# Changing a minibinder against a Methylomonas universal stress protein

Our target is a universal stress protein from Methylomonas.

Target sequence: MKRTIFIPTDFSEASLGLVAHTLLLAGDDEIEIVLTHCFFLTDSIVELLFFDKDELFKSLKTRQFNTAFRALRKKYSQVKVVFRWEIFTGFTQAAFRNFVSGNRITEAIIPQPYFQLTHAIGNFDPTPYVRRSRLPVAVVSHYAYLMA

Starting binder: DEELEEIYDEIMKIAGMIYMKLIKYIEKKTGGESAKKLIKKLTKAYNKFSHEVTKIYDKLEEEIEKNQ

Every structure and every shift in binding here comes from computation, not from measurement.

1. We begin with Y46->N and E61->R, in the binder's second helix. Y46 rests against target F40, and E61 forms a salt bridge with target R132. Next to the incumbent, our starting design, this variant is predicted to bind worse. No reliable pose emerges. Losing an aromatic ring and facing arginine with arginine could each be costly.

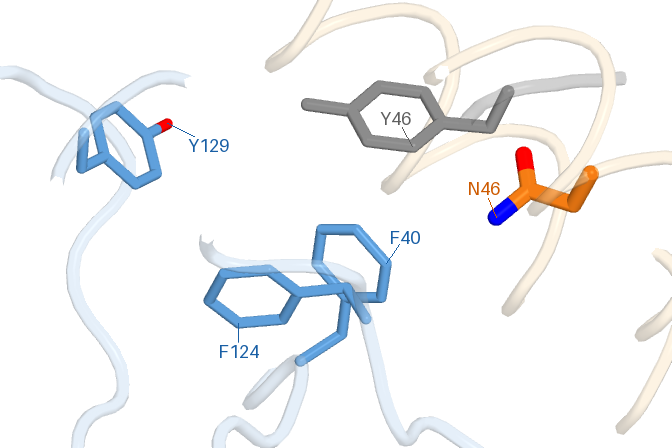
Y46->N near target F40, F124 and Y129, with the old side chain gray, the new one orange and target residues blue. Throughout, dashed lines are the polar contacts of just the one model drawn; the discussion ignores those that don't recur across predictions.

2. Next come K36->E and H51->E. K36 has no stable contact, while H51 hydrogen-bonds to target D125 and lies against T127 and P128. This binder is a weaker predicted hit than the incumbent, and its placement is uncertain. A glutamate beside the target's aspartate may be repelled, though neither change is tested alone.

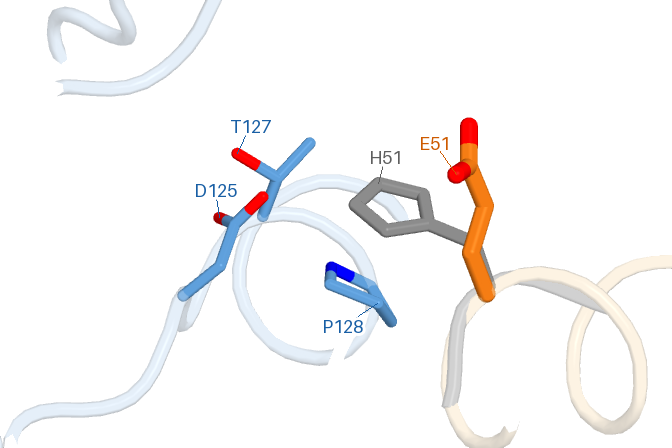
H51->E, overlaid on the earlier pose, with target D125, T127 and P128.

3. In the first helix, we try E5->D and I23->V. E5 pairs with target R97, and I23 grazes target I121. The new sequence binds more loosely in the model, with no trustworthy pose. Both side chains get shorter, so perhaps one falls short of its partner.

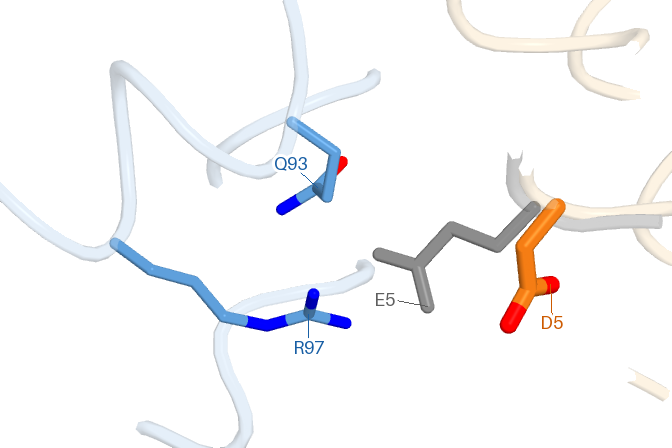
E5->D, overlaid on the earlier pose, with target Q93 and R97.

4. Now take M20->R and K40->E. M20 nestles against target F40 and L41, and the binder's K40 brushes target Q116 and T118. With these changes, the binder is expected to grip worse. Its position is unresolved, but a charge at 20 seems ill suited to such greasy neighbours.

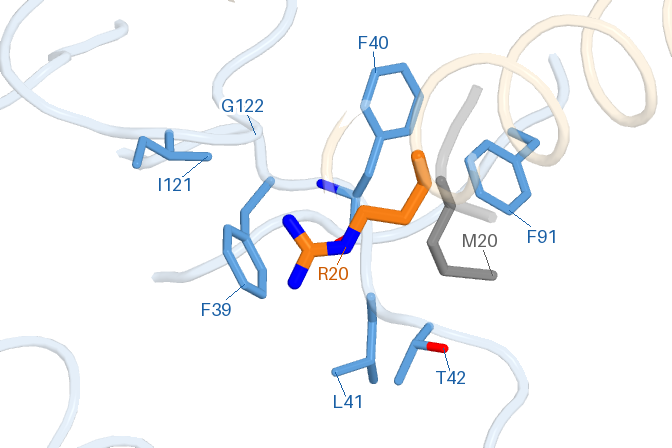
M20->R among target F40, L41, T42 and F91.

5. This round combines Y8->N and D9->K. Y8 lightly touches target Q93, P128 and Y129. D9 sits against target T92 and Q93, hydrogen-bonding to the Q93 backbone. Afterwards, the binder is predicted to bind more loosely. We have no dependable pose, but lysine cannot accept a hydrogen bond as aspartate does, and losing the ring may matter too.

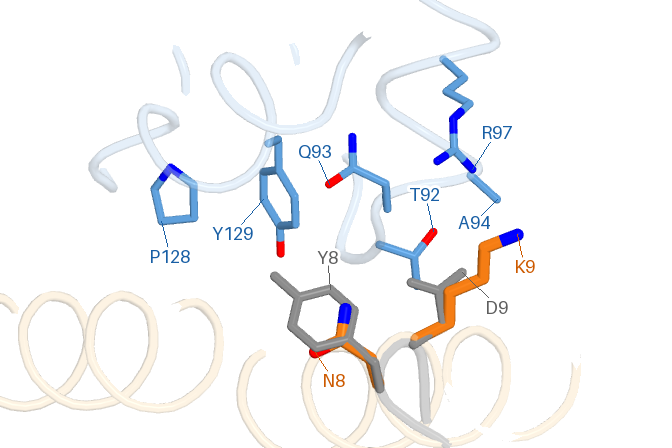
Y8->N and D9->K, overlaid on the earlier pose, with target T92, Q93, P128 and Y129.

6. Consider I23->L and S50->P, where the old residues just reach target I121 and P128, respectively. Next to the incumbent, this variant is predicted to bind about equally well. Both light contacts persist, while binder E5 settles against target Q93, and binder Y8 and M12 against Y129. Proline usually strains a helix, yet the pair seems tolerated. The incumbent stays.

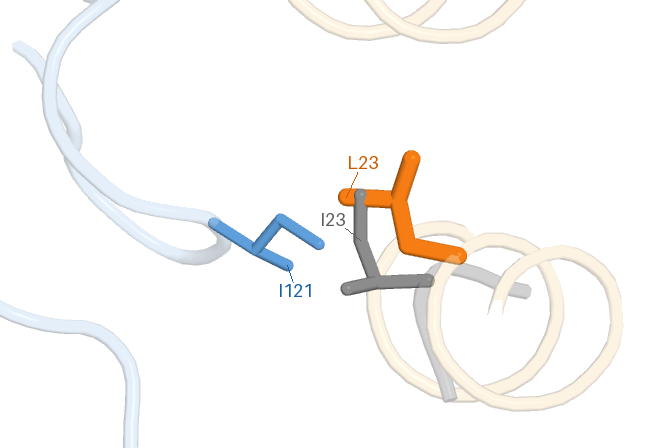
I23->L beside target I121.

7. Here we make M12->V. The methionine skims target F91 and Y129. The result is a weaker computed hit, without a settled pose. Such faint contacts hardly explain it, although valine is shorter and less comfortable in a helix.

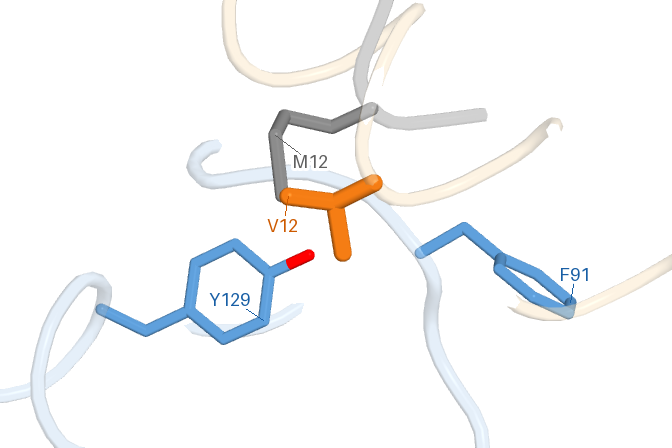
M12->V near target F91 and Y129.

8. We return to the aspartate that meets target T92 and Q93, with D9->N. This sequence binds more loosely in the prediction, and cannot be placed with confidence. Asparagine keeps the size but drops the charge. Since Q93 begins a target helix, where backbone NH groups welcome an anion, that charge plausibly matters, which also fits the lysine result.

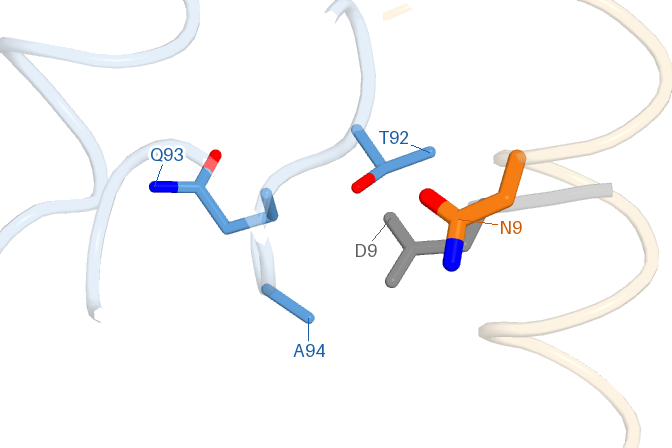
D9->N with target T92, Q93 and A94.

9. Next are E5->Y and E27->I. E5 holds the salt bridge to target R97, and E27 only glances off target I121. With this pair, the modelled binder grips worse. No clear pose results. Tyrosine cannot make that salt bridge, though isoleucine may share the blame.

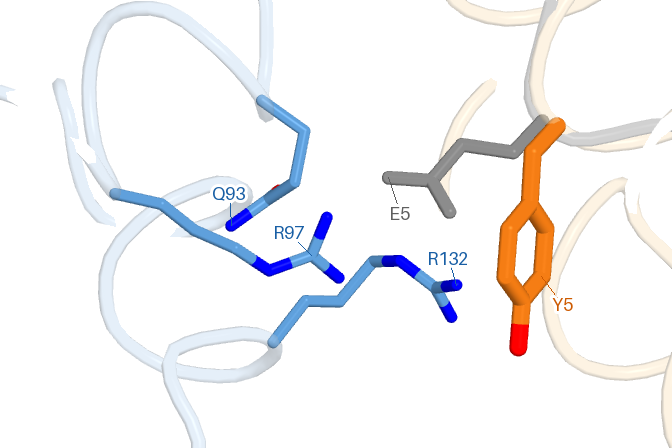
E5->Y, overlaid on the earlier pose, with target Q93, R97 and R132.

10. Now we try K24->L and S50->L. K24 leans on target T42 and pairs with target E47, while S50 grazes target P128. After these changes, binding is predicted to loosen. The pose is uncertain, so a lost charge pair and crowding at 50 both remain possible causes.

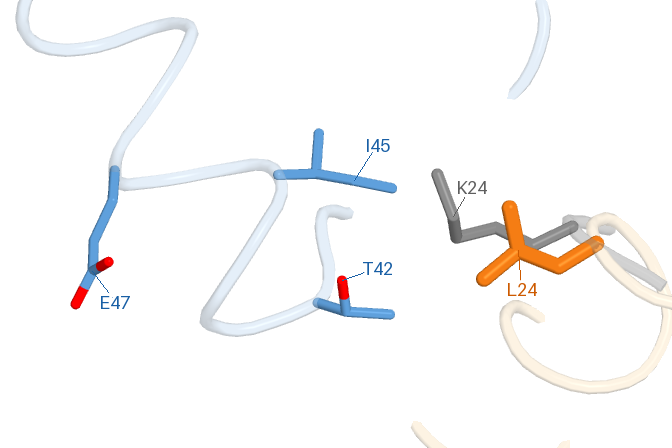
K24->L near target T42, I45 and E47.

11. This round makes Y46->W, replacing the ring that rests on target F40. Next to the incumbent, the variant is predicted to bind far better. W46 reaches target F40, F91 and F124, so the larger ring probably fills this aromatic patch more completely. Elsewhere, binder E5, I23 and K36 gain contact with target Q93, F40 and I121, respectively, while binder K13 leaves F91. This is our new incumbent.

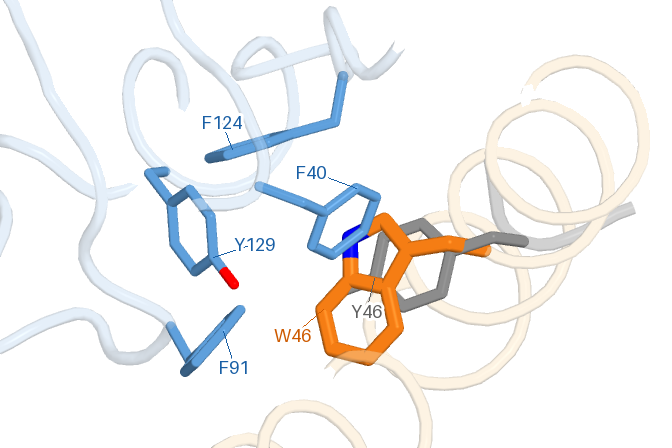
Y46->W among target F40, F91, F124 and Y129.

12. On that background come M20->L and I39->V. M20 now touches target F40, L41 and F91, and I39 touches target I121. This binder is a stronger predicted hit. L20 keeps those neighbours and adds target T42, and V39 stays on I121. Binder M17 gains target F91, while H51 loses T127. Leucine may fit more snugly, but we cannot divide the credit. Both changes carry forward.

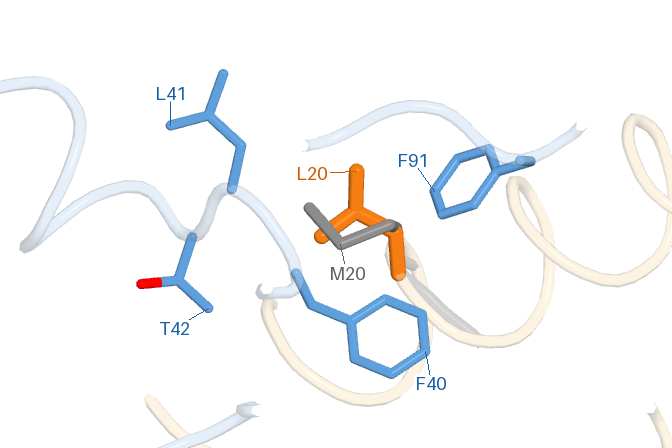
M20->L with target F40, L41, T42 and F91.

13. We turn to E5->A and N47->P. E5 pairs with target R97, while N47 lies against target F124 and D125 and hydrogen-bonds to the D125 backbone. The sequence binds far more loosely in the model, with no credible pose. Neither replacement can make the old polar link, and proline may also bend the second helix.

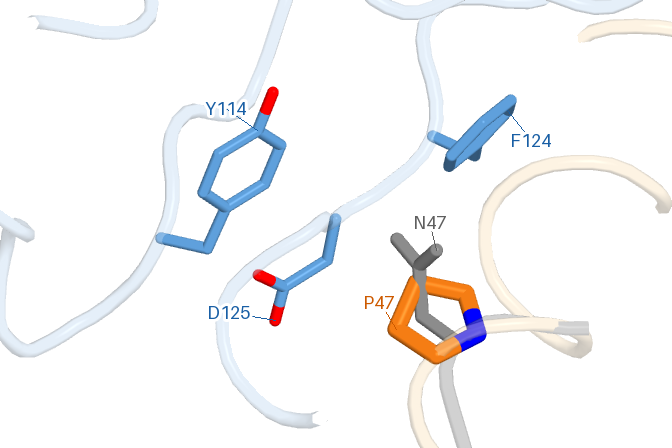
N47->P, overlaid on the earlier pose, with target Y114, F124 and D125.

14. Now E61->K alters the glutamate paired with target R132. With it, the binder is predicted to grip far worse. K61 finds no lasting partner. Binder Y8 and D9 shift from target Q93 and T92 toward R132, E5 loses its bridge to R97, and E27 gains a hydrogen bond to target T42. Charge repulsion probably displaces the binder, consistent with arginine here in the first round.

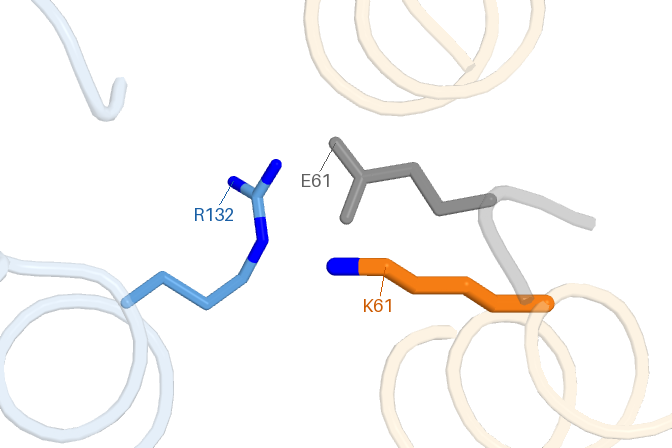
E61->K beside target R132.

15. Next we pair K40->N with T54->F. Binder K40 now hydrogen-bonds to the target's T118 backbone, and T54 touches target P128 and R132. After these changes, the binder is expected to bind tighter. N40 bonds to the target's G122 backbone instead, F54 adds target R131, and binder E27 bonds to target T42. The ring may sit well against proline and arginines, though either change could be responsible. This becomes the incumbent.

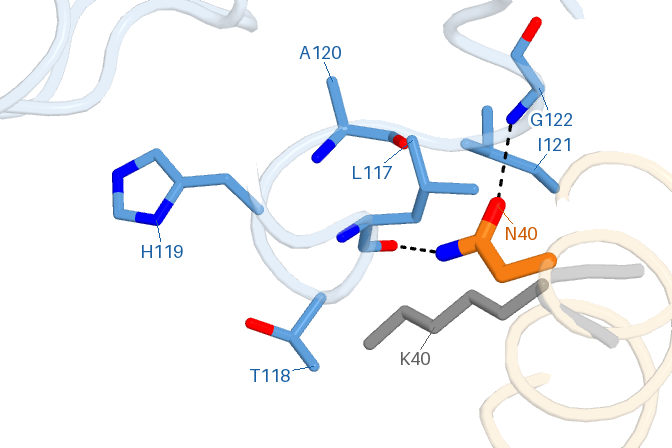
K40->N beside the target loop from L117 to G122.

16. We try Y19->M and T43->V. Y19 contacts target F40, and T43 contacts target F40, G122 and F124. Next to the incumbent, the variant is predicted to bind about equally well. Both replacements keep the same neighbours, suggesting that neither hydroxyl is essential. The incumbent stays.

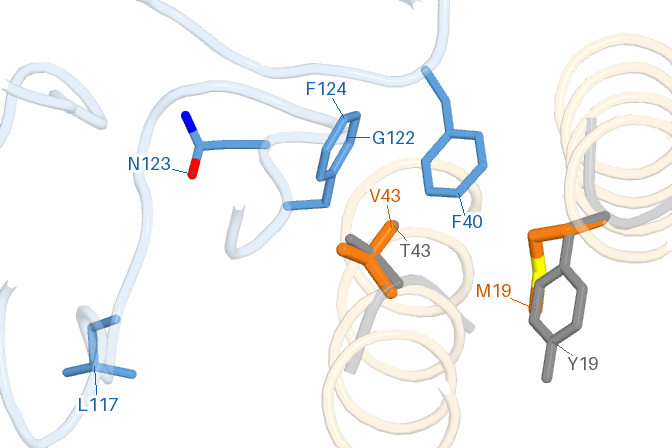
Y19->M and T43->V with target F40, G122 and F124.

Our best design comes from round 15 and carries M20->L, I39->V, K40->N, Y46->W and T54->F. It is predicted to bind far better than the start, with a confidently modelled interface.

Final binder: DEELEEIYDEIMKIAGMIYLKLIKYIEKKTGGESAKKLVNKLTKAWNKFSHEVFKIYDKLEEEIEKNQ

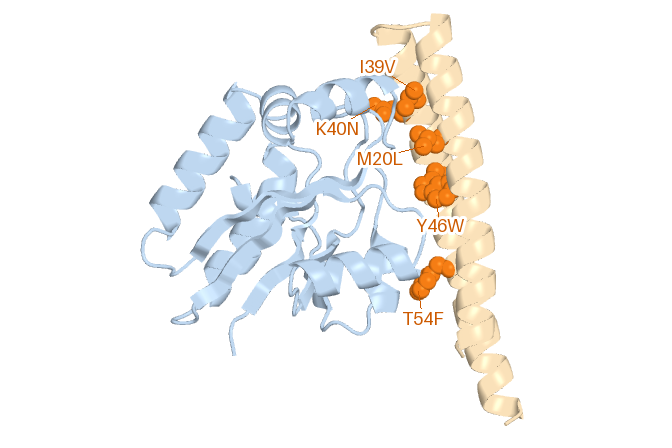
The final complex, with the target pale blue, the binder pale orange and the changed side chains as orange spheres.

So what does this target want? The predictions favor hydrophobic cover for its F40, F91 and F124, above all tryptophan at binder position 46, supported by leucine at 20. They also favor valine at 39 against target I121, asparagine at 40 by G122, and phenylalanine at 54 over P128, R131 and R132, although these, like leucine 20, arrive in paired changes.

Around that core, they favor acids: binder D9 at the target's Q93 backbone, and E61, alongside the untested D58, at target R132. With less certainty, they favor keeping binder E5 for target R97, N47 and H51 for target D125, and K24 near a target acid, D43 in the final model.

The clearest things to avoid are a positive charge at binder position 61, loss of the charge at 9, and valine at 12. Arginine at 20, glutamate at 51 and proline at 47 are also suspect, but each is seen only in combination.